Designing a minibinder for an XRE family transcriptional regulator

The target is a DNA-binding XRE family transcriptional regulator from Bacillales.

Target sequence: MSLGSTISKKRKSLKLSQEYVAEQLGVSRQAVSKWEKNQSEPSTLNLIKLADLFDSDIGELVSPSDNAEEQKDAKTQLDRGQKDIKM

Starting binder: SREERRELRAELRLIKRLQKQTKREHREGKQELREFMAANPDTVAAVEAGTDTVSPPAKRYLLLKRDAYLYGVVLNYYERRKQRLQRKLAQ

This is the structural model for those sequences.
Amino acid sequence: MSLGSTISKKRKSLKLSQEYVAEQLGVSRQAVSKWEKNQSEPSTLNLIKLADLFDSDIGELVSPSDNAEEQKDAKTQLDRGQKDIKM
Amino acid sequence: SREERRELRAELRLIKRLQKQTKREHREGKQELREFMAANPDTVAAVEAGTDTVSPPAKRYLLLKRDAYLYGVVLNYYERRKQRLQRKLAQ
């Protein structure tokens, strides 16, 4: 399953609009639409934001997990890095 | 199975592509951080001493450091995932 299809499926399962996702990430709705159509790929920071918004980790967006411990460690490190930065 | 190997190869291609993107972003982020530090030594000193974490330049410095850290975390993840996929394909 492609990255864009995974993003679309996760967004729809949470019943979120493309507009809402765009607003939460600070990007255009067109950018979200292009990601879902595989016409462009999100930046790494936007992938991190998507994973956080979907309450998942980057591994779930990129490929099926076959190592839950590795995914938990990566998410912990990402959460630690994201805390307390208010812009 | 043939289908399983096809999926593993597709995942490996995606991981390699994302890794290249993140390596680029990491290099650019580190360069931007270095340029900021060279141009704003008083801000860097104040943040590192804990005496300013709220002014606009202090927040920018902290953001650049956070971004560089986050790129590193993601790159480590992609490298581990890539190696695992390569091992599965090699049997």

All structures and binding effects here are model predictions, and experiments might show something different.

1. Would passing over T22->N mean missing a better binder? T22, in the binder's first helix, hydrogen bonds to target T44 and packs against it. No, predicted binding is about the same, and the starting design remains the baseline. Asparagine only grazes T44, so the site seems to tolerate another small polar residue even with looser contact.

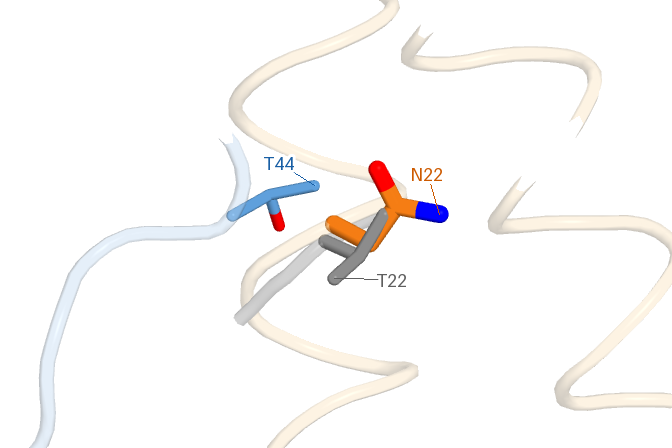
T22->N beside target T44, with the old side chain in gray, the new one in orange and target residues in blue. Throughout, dashed lines are the polar contacts of just the one model drawn; the text follows the consensus of the predictions, so the two can differ.

2. Does L14->M reduce the binder's hold? L14, also in the first helix, rests against target L3 and V62. Yes, the predicted hold is weaker. The binder adopts a different pose, with methionine against target E41. A flexible, unbranched chain may fit the hydrophobic patch less well than leucine.

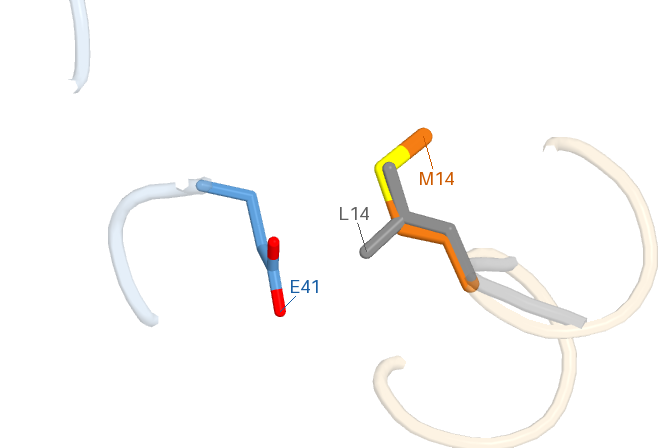
L14->M near target E41, with the two designs superimposed.

3. Does I15->Q weaken or strengthen the grip? Next door on the binder, I15 packs against target V62. It weakens the predicted grip greatly, leaving no reliable pose. Glutamine's polar amide is probably a poor partner for valine, which offers it no side-chain hydrogen bond.

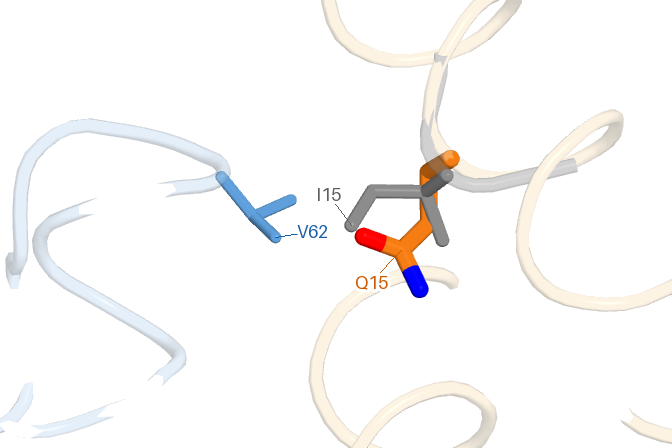
I15->Q overlaid on the baseline pose, near target V62.

4. How does L14->V together with L18->H compare with the baseline? Both binder leucines touch target V62, and L14 also reaches target L3. The pair falls far short in predicted affinity, and the model cannot place the binder with confidence. Shortening one side chain and making the other polar may undo the hydrophobic cluster, though this candidate cannot separate the two effects.

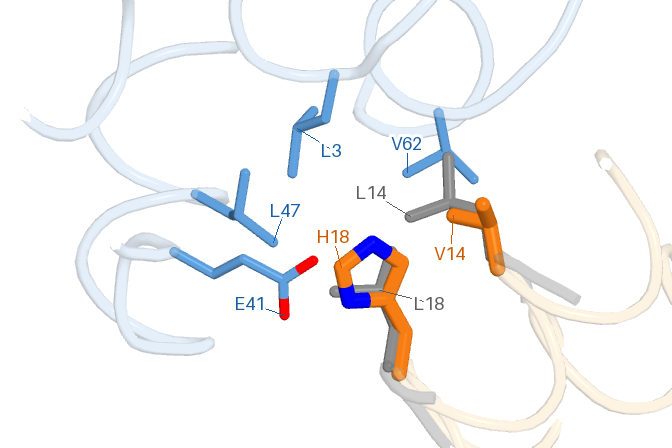
L14->V and L18->H overlaid on the baseline pose, with target L3, E41, L47 and V62.

5. Would skipping E25->Y cost us a better binder? Binder E25 lies against target T44, hydrogen bonding to its side chain and backbone. No, predicted binding drops sharply, and no convincing pose emerges. A bulky phenol ring likely cannot reproduce the bonds that a compact carboxylate makes here.

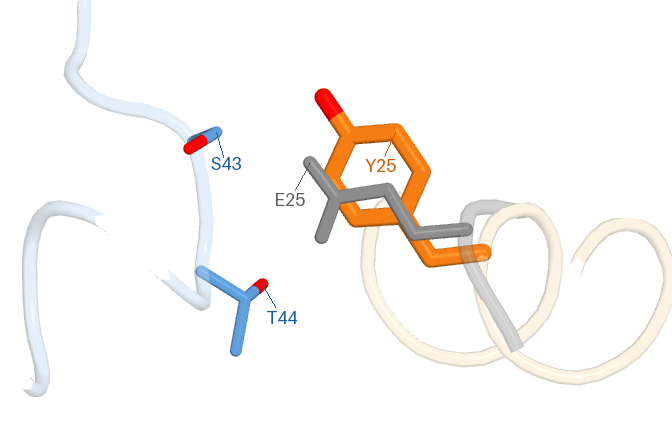
E25->Y overlaid on the baseline pose, beside target S43 and T44.

6. Do K59->R and R84->N together loosen the hold? In the binder's third helix, K59 has no lasting target contact, while R84 forms salt bridges with target D66 and E70 and touches target N67. Yes, the predicted hold is far weaker, with no dependable pose. Asparagine may be too short to reach those acidic residues, but K59->R could also be responsible.

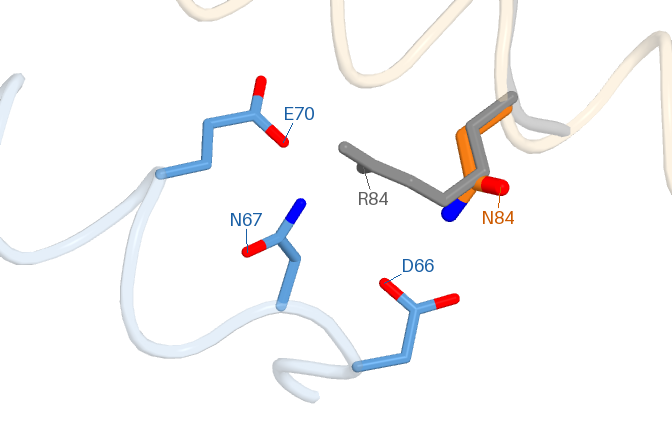
R84->N overlaid on the baseline pose, with target D66, N67 and E70.

7. Does V73->A strengthen the grip or weaken it? V73, in the binder's third helix, packs against target Q77 and L78. The predicted grip becomes much weaker, and the pose is uncertain. Alanine suits a helix, but its lone methyl group probably leaves a gap against the target.

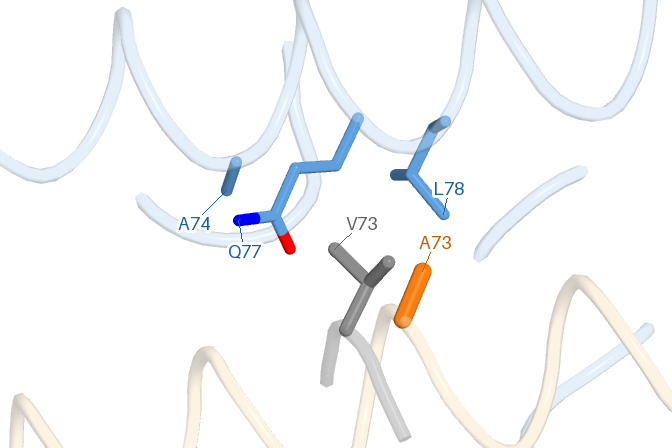
V73->A with target A74, Q77 and L78.

8. Where does T22->L stand against the baseline? It replaces the binder threonine that hydrogen bonds to target T44. Its predicted affinity is far lower, and the binder finds no trustworthy pose. Since asparagine is tolerated, the likely problem is putting a larger, purely hydrophobic group in a tight polar spot.

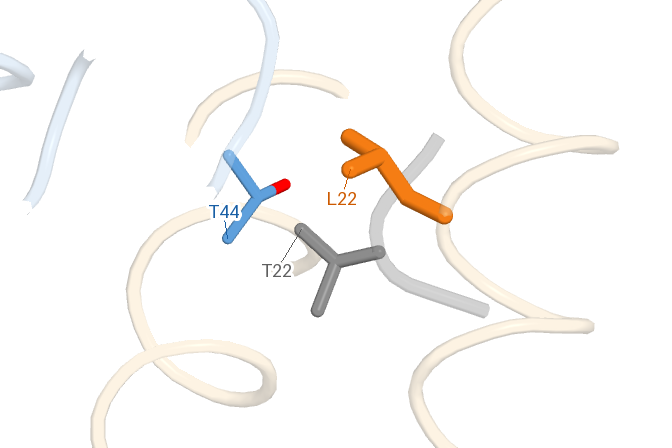
T22->L next to target T44.

9. Would leaving out L70->F mean overlooking a better binder? L70, in the binder's third helix, sits against target I48, L78 and G81. No, predicted binding declines. In a different pose, phenylalanine still touches target I48 but otherwise meets A51, D57 and I58. The rigid ring apparently does not fit the space that leucine fills.

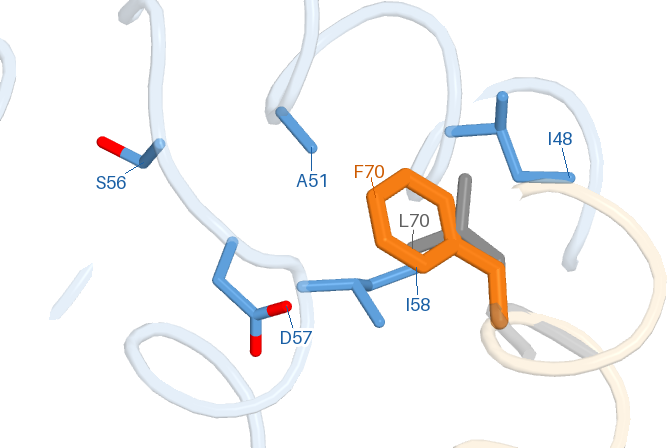
L70->F with target I48, A51, D57 and I58, with the two designs superimposed.

10. Does L63->T reduce the hold? L63, in the binder's third helix, only brushes target I85. No, the predicted hold becomes much firmer, and this candidate is the new baseline. Threonine makes no consistent target contact, while binder V73 gains one with target A74. So small a change in contacts does not explain the size of the gain.

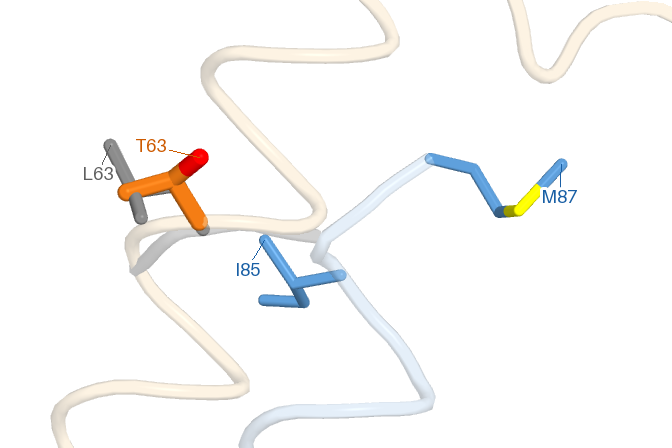
L63->T near target I85 and M87.

11. Which way does K88->Y move the grip? Near the end of the binder's third helix, K88 forms a salt bridge with target D66. The predicted grip strengthens, so the mutation joins L63->T in the baseline. Tyrosine itself has no stable target contact. However, binder Y77 gains a hydrogen bond to target D66, binder Y69 one to target Q77, and binder R84 a salt bridge to target E70, while binder R81 stops packing on target S63. Removing the lysine may let neighboring polar groups pair up more favorably.

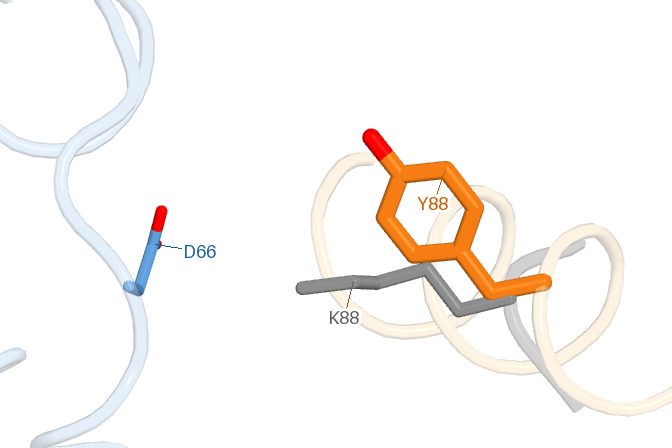
K88->Y near target D66.

12. How does L70->T measure up to the baseline? Binder L70 now contacts target I48, L78, G81 and Q82. It falls far behind in predicted affinity, without a credible pose. Threonine is probably too small and polar for this site. With phenylalanine also losing ground, the fit seems to depend on a hydrophobic side chain of leucine's size and shape.

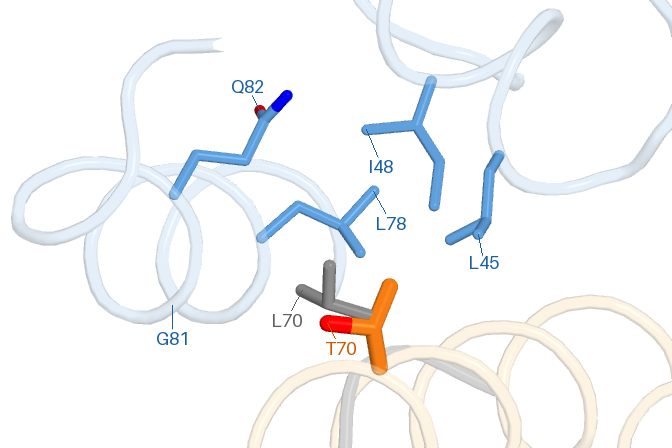
L70->T overlaid on the baseline pose, among target L45, I48, L78, G81 and Q82.

13. Would setting E11->H aside mean missing a better binder? E11, in the binder's first helix, hydrogen bonds to target S63 and S65, including the S65 backbone, and packs against S63 and P64. No, predicted binding is far worse. The pose changes, and histidine bonds to target E41 instead. Glutamate's reach and its two accepting oxygens likely anchor the serine loop in a way histidine cannot.

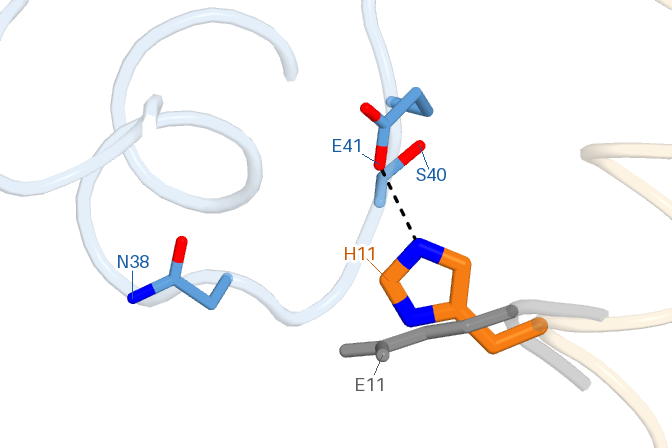
E11->H near target N38, S40 and E41, with the two designs superimposed.

14. Does R81->W loosen the hold? R81, in the binder's third helix, hydrogen bonds to target S63 and S65 and forms a salt bridge with target D66. Yes, the predicted hold is greatly reduced. Tryptophan packs on target V62 and S63 and keeps a bond to S63, but the links to S65 and D66 disappear. Binder E11 also loses its contacts with target P64 and the S65 backbone, and binder R17 its packing on target E41. New packing seems a poor trade for this polar network.

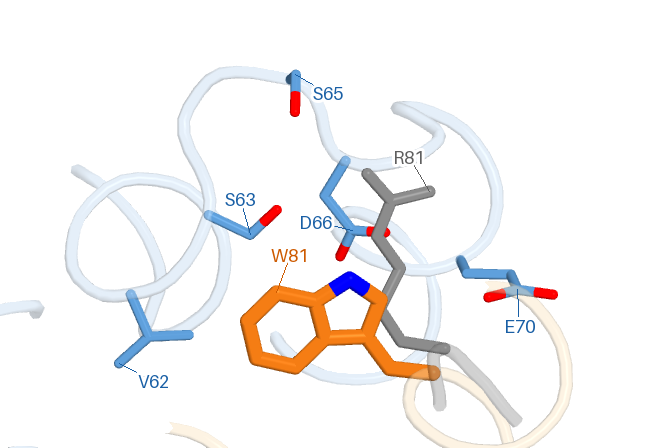
R81->W with target V62, S63, S65, D66 and E70.

15. Do Q21->M and R84->Q together weaken or strengthen the grip? Q21, in the binder's first helix, hydrogen bonds to the backbone of target P42, and binder R84 forms salt bridges with target D66 and E70. They strengthen the predicted grip, and both enter the baseline. Methionine packs on target S43, and glutamine hydrogen bonds to target E70. Binder Y77 shifts its packing from target E70 to D66, while binder Y69 and V73 lose packing on target Q77 and A74, respectively. Neither mutation can take the credit alone, but position 84 evidently need not be charged. Glutamine's extra length might explain why it appears in a gain and asparagine in a loss, though the partner mutations differ.

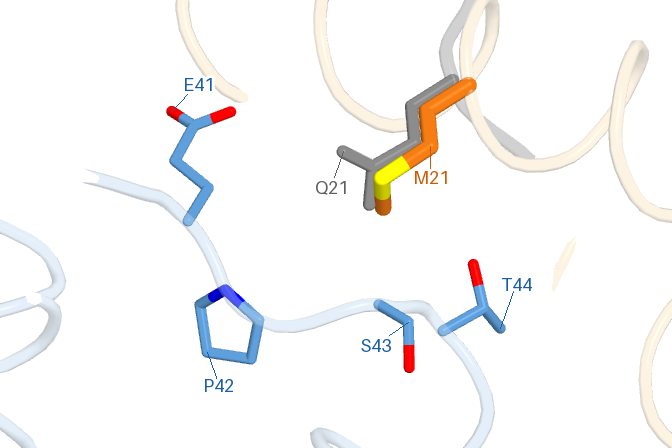
Q21->M beside target E41, P42, S43 and T44.

16. How does E11->N compare with the baseline? It replaces the binder glutamate that bonds to target S63 and S65. It falls short in predicted affinity. The pose shifts, leaving asparagine just skimming target N38, Q39 and S40. Binder L14, R66 and L70 lose contact with target L3, G81 and L78, respectively. Polarity alone seems insufficient without glutamate's length and charge.

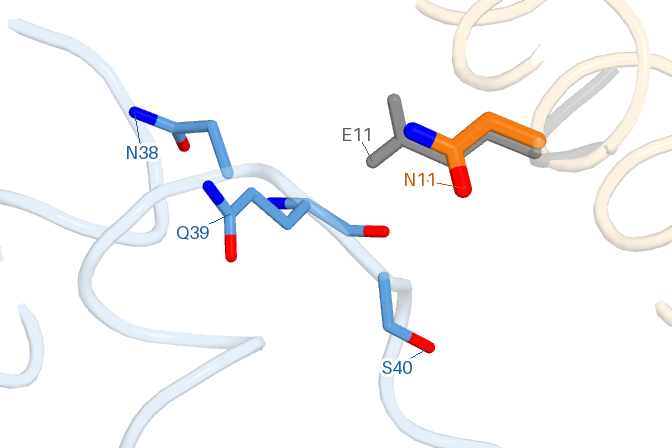
E11->N near target N38, Q39 and S40, with the two designs superimposed.

17. Would dropping the pair E11->A and Y78->R cost us a better binder? Binder E11 holds the target's serine loop, while Y78, in the binder's third helix, lightly touches target L47, I58 and V62. No, predicted binding falls steeply. In a different pose, alanine has no persistent contact, and arginine hydrogen bonds to target T44 and the backbone of P42. Losing E11 is a plausible cause, given the other substitutions there, but a charge beside hydrophobic residues may hurt too.

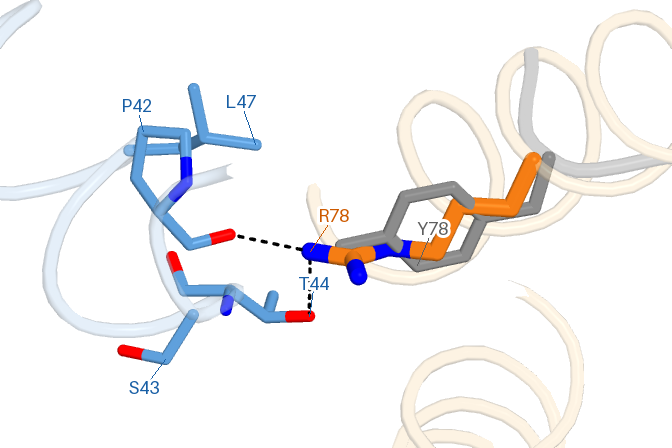
Y78->R with target P42, S43, T44 and L47, with the two designs superimposed.

18. Does L14->V on its own reduce the hold? Binder L14 still packs against target L3 and V62. Yes, the predicted hold is much weaker. Valine makes no sustained target contact, binder L70 loses target Q82, and binder Y77 loses target A74. Valine is probably too short and is less favorable in a helix. It could account for the earlier loss alongside L18->H, whose own effect remains unknown.

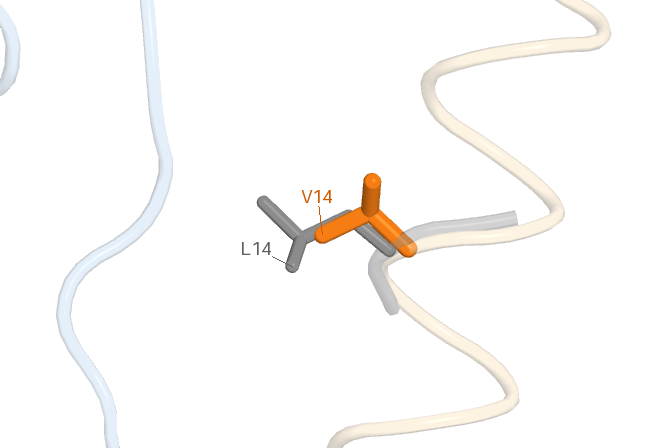
L14->V with the two designs superimposed and no target residue close enough to draw.

The best design overall is candidate 15, which carries Q21->M, L63->T, R84->Q and K88->Y. Its predicted binding is far better than that of the starting design, and its interface is modelled with confidence.

Final binder: SREERRELRAELRLIKRLQKMTKREHREGKQELREFMAANPDTVAAVEAGTDTVSPPAKRYLTLKRDAYLYGVVLNYYERRKQQLQRYLAQ

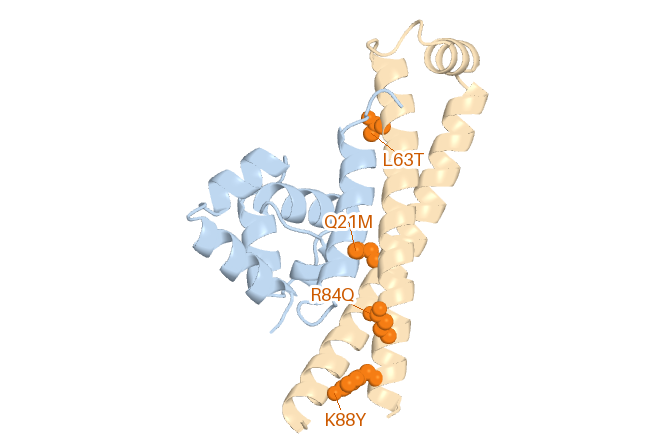
The whole final complex, with the target in pale blue, the binder in pale orange and the mutated side chains as orange spheres.

So what does this target want? The predictions favor closely fitted aliphatic side chains in two areas. Binder L14, I15 and L18 gather around target V62, while binder L70, V73 and V74 cover the surface formed by target I48, I58 and L78. Keep leucine at 14 and 70, where even other hydrophobic residues fare worse, and avoid making 15 polar or shrinking 73.

They also favor specific polar anchors on the binder: glutamate at 11 and arginine at 81 for the target's S63 to D66 loop, and glutamate at 25 with a small polar residue at 22 for target T44. Avoid bulky rings at 11, 25 and 81, a shorter side chain at 11, and leucine at 22.

The room for predicted improvement lies at the edges of the binder's interface, with threonine at 63, tyrosine at 88, and methionine at 21 paired with glutamine at 84. The salt bridges from 84 and 88 appear dispensable, so long as the hydrophobic fit and the main polar anchors stay in place.